Interviewer: The target is a GNAT family acetyltransferase from Rossellomorea: MAIRTPRPTDRAALHGFFRLVIEDTYRKEGIAHLVDDMEEEIRYKKSLLQRQGEERFFLLAERGAQIIATIEYGPASELIVDLTSGAYRGIPEVGTVFVHPDHQRIGVGTLMVNAMLLILLGRGVETFCLDSGYARAQTVWKKRFGEPDHRFIDHWGEGMNHLIWKRSVRSQIVF

The starting design is a 77-residue minibinder: MKEFFEFLKENLSEKDYKKLVKIFERLKKDPKGRKAAKNFEKLLEAMESEHNEEVFKGLFKILKEKFPKEVEEVLKE

How does it sit?

Designer: Its third and fourth helices cover a largely hydrophobic patch. Binder Leu43 rests against target Leu111, Asn114, Ala115 and Leu118, while binder Ala46 and Glu48 form backbone hydrogen bonds with target Ile3. Residues numbered above 100 are always the target's. All structures and binding outcomes here are computed, not measured.

Interviewer: Should I prioritize p.Leu43Phe, p.Ala46Gly, p.Ile62Leu and p.Phe67Tyr together?

Designer: No, predicted binding falls sharply. Phe43 trades Asn114 for Phe175, Gly46 stops packing against target Ile3, Leu62 loses Arg170, and Tyr67 leaves Phe175. Packing seems to thin in several places.

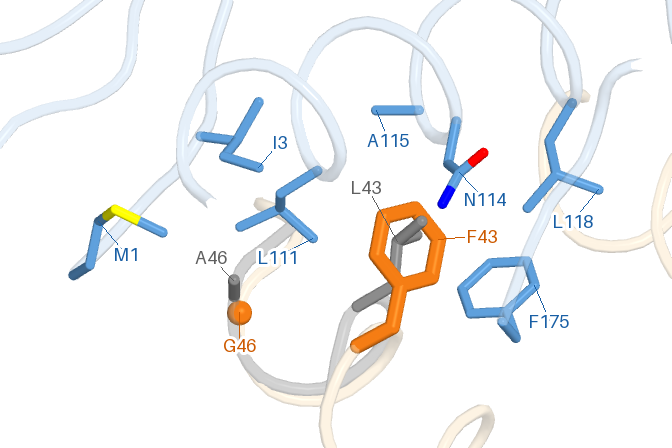
p.Leu43Phe and p.Ala46Gly near target Ile3 and Leu111, with old side chains gray, new ones orange and target residues blue. Each close-up shows one of several predicted models, with close polar atoms joined by dashes; the description keeps to bonds found in a majority of the models.

Interviewer: How do p.Ala36Leu, p.Leu43Ala and p.Gly58Ser alter recognition?

Designer: Predicted recognition worsens greatly, with no reliable bound arrangement. Alanine may leave Leu43's space unfilled, while the other substitutions add bulk close to the target.

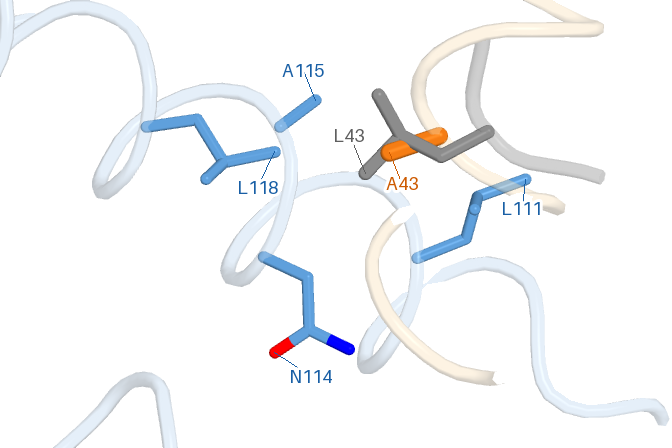
p.Leu43Ala beside target Leu111, Asn114, Ala115 and Leu118.

Interviewer: Is a variant with p.Glu48Asp, p.Glu50Lys, p.Lys57Leu and p.Glu65Ala worth synthesizing?

Designer: No, it is expected to bind worse. The shorter Asp48 loses a salt bridge to target Arg7, Lys50 a hydrogen bond to target Thr5, and Ala65 a salt bridge to Arg170. Those losses may add up.

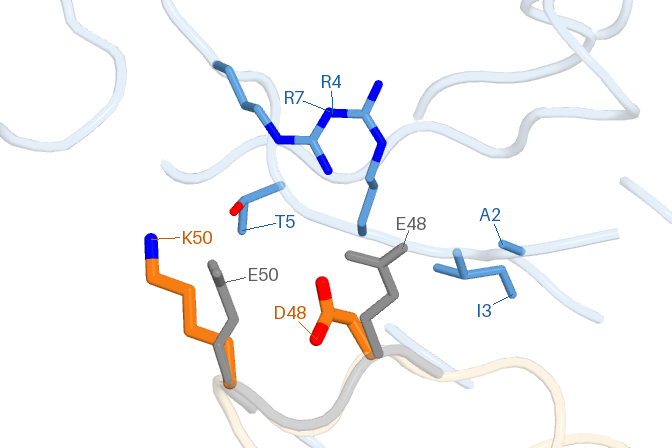
p.Glu48Asp and p.Glu50Lys near target Arg4, Thr5 and Arg7.

Interviewer: Do p.Phe40Trp, p.Glu54Ile, p.Val55Trp and p.Lys61Ser cost us anything?

Designer: Yes, a great deal of predicted binding. Both tryptophans add contacts, but Glu54's salt bridge to Arg123 and Lys61's hydrogen bond to the Leu121 backbone disappear. Extra bulk apparently cannot compensate.

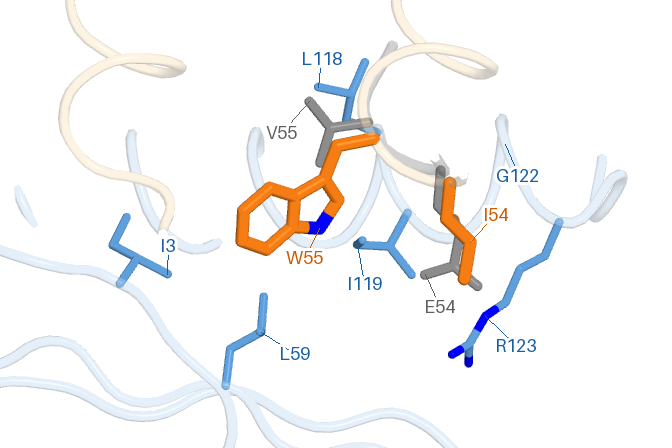
p.Glu54Ile and p.Val55Trp near target Ile119 and Arg123.

Interviewer: Should I prioritize p.Asp16Gln, p.Leu43Phe and p.Glu65Lys?

Designer: No, modelled binding drops steeply. Phe43 again loses Asn114, and Lys65 replaces the Arg170 salt bridge with a like charge. Position 16 makes no lasting contact.

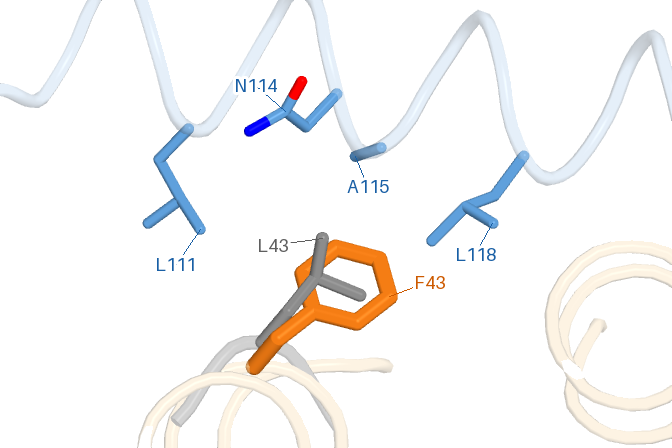
p.Leu43Phe beside target Leu111, Asn114, Ala115 and Leu118.

Interviewer: What happens to recognition with p.Lys19Ile, p.Phe40Leu, p.His51Asp and p.Glu65Ser?

Designer: It is predicted to improve, and this becomes the parent sequence. Asp51 gives up histidine's contacts with target Thr5 and Ile119 but pairs its charge with Arg123. Binder Met47 shifts from target Ile3 onto Ala115 and Ile119. These gains may outweigh Leu40 losing Leu118 and Ser65 losing the Arg170 bridge, though no substitution is isolated.

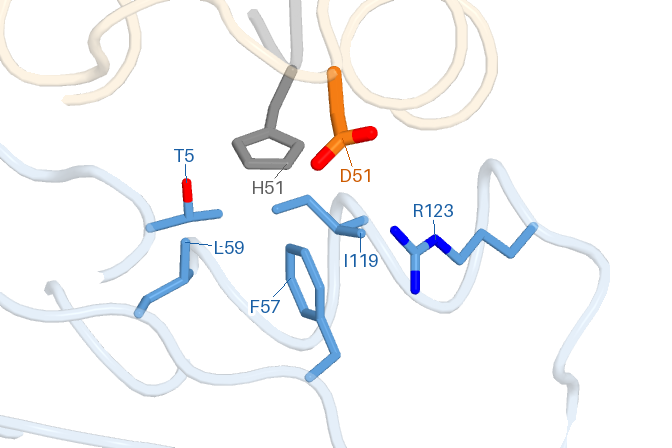
p.His51Asp near target Thr5, Phe57, Ile119 and Arg123.

Interviewer: Are p.Leu40His, p.Leu44Gly and p.Glu50Gln worth making?

Designer: No, predicted binding is far worse, and the binder has no dependable placement. Leu40 touches Phe175 and Leu44 grazes Leu118 in the parent sequence. Replacing both removes hydrophobic bulk, and glycine may loosen the helix.

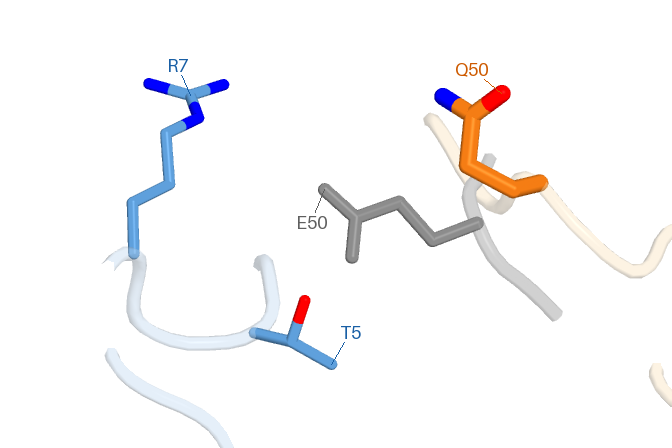
p.Glu50Gln near target Thr5 and Arg7, overlaid on the parent sequence's pose.

Interviewer: Is there a cost to p.Lys28Met, p.Ala46Leu, p.Val55Leu and p.Ser65Glu?

Designer: No, computed binding roughly holds, and the parent sequence stays. Leu46 adds target Met1, Leu55 adds Ala115 and Leu118, and Glu65 restores the Arg170 bridge. Perhaps offsetting this, binder Met47 leaves Ala115 and Ile119, and Glu50 releases target Thr5.

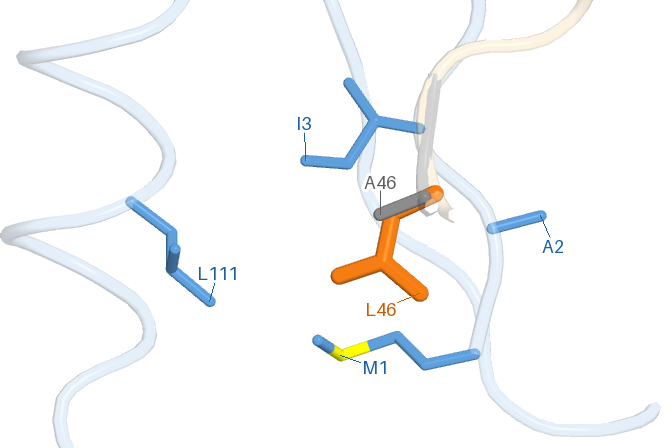
p.Ala46Leu near target Met1, Ile3 and Leu111.

Interviewer: Should p.Ala36Leu, p.Leu44His and p.Lys61Arg get priority?

Designer: No, predicted binding falls heavily. No trustworthy pose emerges, so contacts cannot explain it. Leucine might crowd the spot where binder Ala36 meets Phe175.

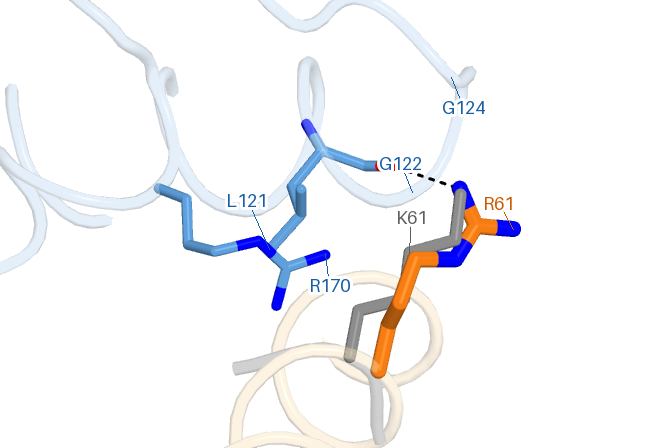
p.Lys61Arg near target Leu121, Gly122 and Arg170.

Interviewer: How do p.Ser49Ile, p.Ile62Tyr and p.Lys64Glu change recognition?

Designer: Modelled recognition improves, and all three carry forward. Ile49 reaches target Leu59, where serine had no stable contact. Tyr62 keeps Ile173 and exchanges Leu121 and Arg170 for Phe175, while Glu64 stays off the interface. The new hydrophobic packing plausibly helps, even though binder Asp51 loses its salt bridge.

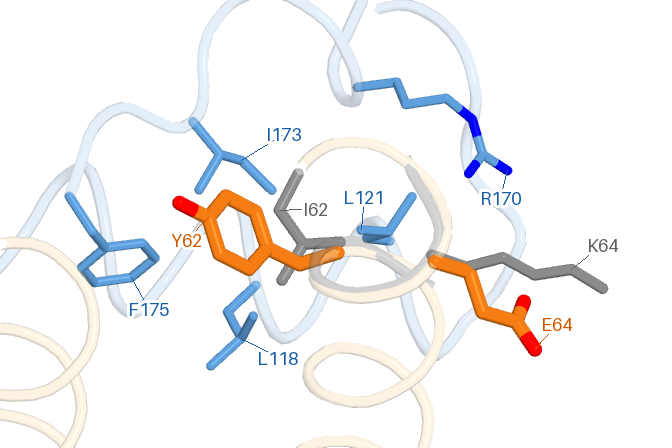
p.Ile62Tyr and p.Lys64Glu with target Arg170, Ile173 and Phe175.

Interviewer: For tighter binding, are p.Glu54Lys, p.Val55Lys and p.Lys66Gln worth synthesizing?

Designer: No, the prediction is weaker binding. Lys54 puts a positive charge beside Arg123 in place of a salt bridge, and Lys55 loses valine's packing against Ile119. Both look chemically mismatched.

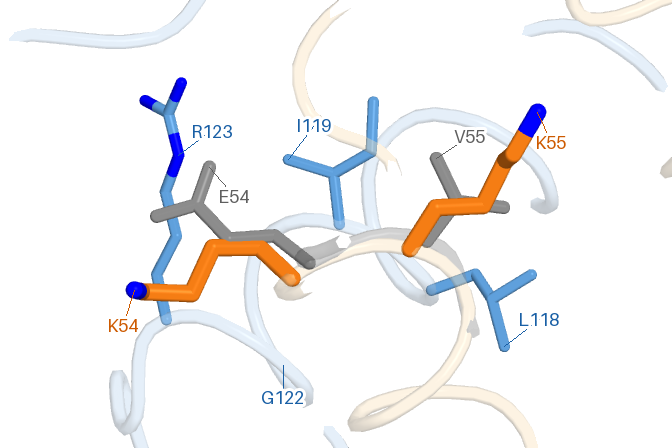
p.Glu54Lys and p.Val55Lys near target Leu118, Ile119 and Arg123.

Interviewer: Do we lose anything with p.Leu43Arg, p.Glu54Lys and p.Lys61Gln?

Designer: Yes, the predicted loss is large, with no convincing pose. Arginine probably suits Leu43's nonpolar surroundings poorly, and position 54 again loses the acid that pairs with Arg123.

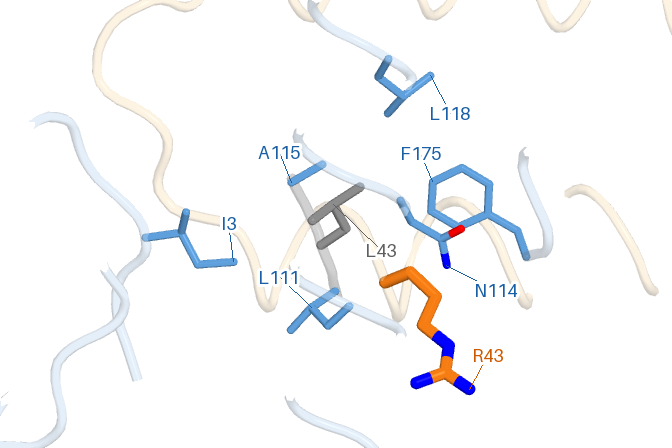
p.Leu43Arg near target Leu111, Ala115 and Phe175.

Interviewer: Would you prioritize p.Leu43Val, p.Ala46His, p.Lys61Ile and p.Tyr62Ile?

Designer: No, expected binding falls. The shorter Val43 misses Phe175, and Ile61's side chain cannot hydrogen-bond to Leu121. His46 and Ile62 gain contacts, apparently without making up the difference.

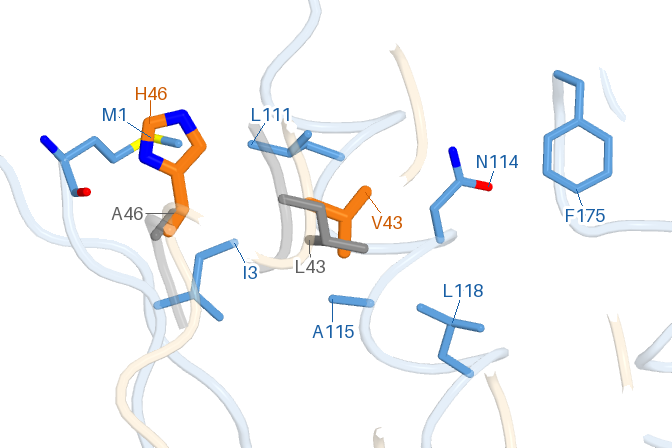
p.Leu43Val and p.Ala46His near target Met1, Ile3, Leu111 and Phe175.

Interviewer: How does recognition respond to p.Asn39Ser, p.Val55Leu and p.Leu59Val?

Designer: It improves in the prediction, giving a new parent sequence. Ser39 keeps the Phe175 contact, while binder Leu55, Val59 and Leu43 all settle against Leu118. Better enclosure of that leucine is a plausible cause. Since p.Val55Leu also appears in the variant that merely held level, its effect may depend on its neighbours.

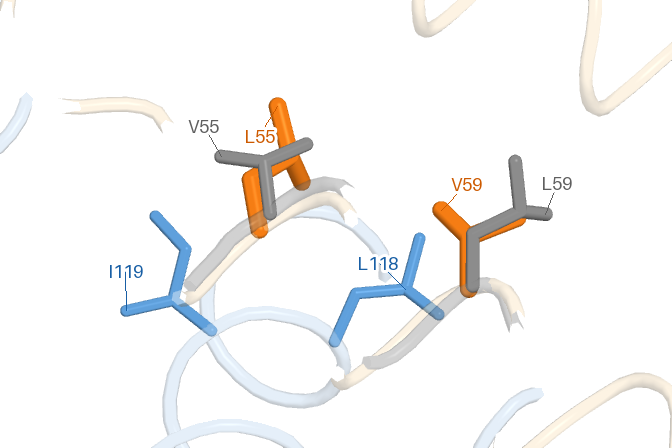
p.Val55Leu and p.Leu59Val beside target Leu118 and Ile119.

Interviewer: Is a variant with p.Leu40Glu, p.Leu43Phe, p.Ala46Ser and p.Glu48Lys worth making?

Designer: No, it is predicted to bind far worse. Positions 46 and 48 both lose their backbone hydrogen bonds to target Ile3, probably unfastening the loop. Glu40 also brings a charge against nonpolar Phe175.

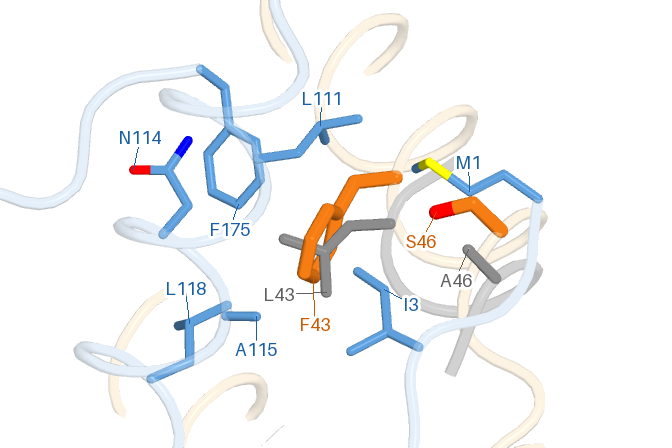
p.Leu43Phe and p.Ala46Ser near target Ile3, Leu118 and Phe175.

Interviewer: Do p.Leu55Gln, p.Lys61Trp and p.Tyr62Trp cost any binding?

Designer: Yes, modelled binding declines. Polar Gln55 only brushes Leu118 and Ile119, and Trp61 loses the Leu121 hydrogen bond. Trp62 adds one to the Ile173 backbone, seemingly too little to compensate.

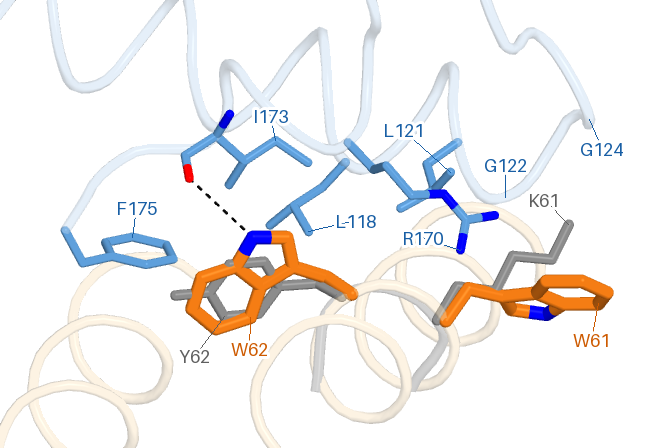
p.Tyr62Trp and p.Lys61Trp near target Leu121, Ile173 and Phe175.

Interviewer: Which design comes out best?

Designer: The one carrying p.Lys19Ile, p.Asn39Ser, p.Phe40Leu, p.Ser49Ile, p.His51Asp, p.Val55Leu, p.Leu59Val, p.Ile62Tyr, p.Lys64Glu and p.Glu65Ser. Its predicted binding is far better than the starting design's, with a confidently modelled interface.

Its sequence is: MKEFFEFLKENLSEKDYKILVKIFERLKKDPKGRKAAKSLEKLLEAMEIEDNEELFKGVFKYLESKFPKEVEEVLKE

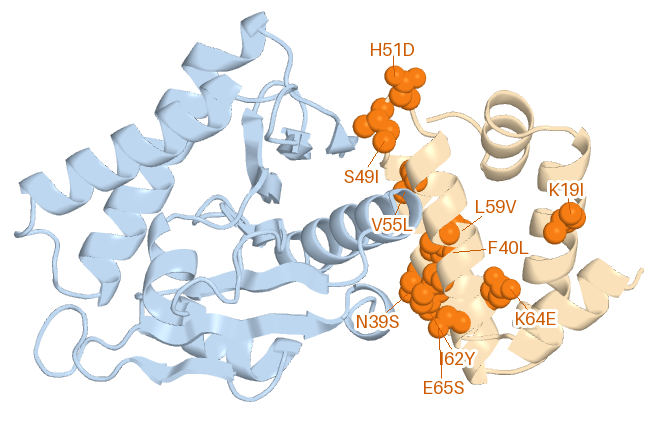
The final complex, target pale blue and binder pale orange, with side chains that differ from the start as orange spheres.

Interviewer: What does this target want from a binder?

Designer: The predictions favor medium-sized aliphatic side chains against the target helix bearing Leu118, namely binder Leu43, Leu55 and Val59. Nearby, they favor Leu40 against Phe175 and aromatic Tyr62 across Leu118, Ile173 and Phe175. Around that core, they favor keeping the polar anchors: backbone hydrogen bonds from binder Ala46 and Glu48 to target Ile3, an acid at 54 for Arg123, and lysine at 61 for the Leu121 backbone.

They argue against replacing Leu43, putting polar or charged side chains at binder positions 40, 44 or 55, and trading those anchors for bulk. Because the substitutions always come in groups, each single-position preference remains an inference.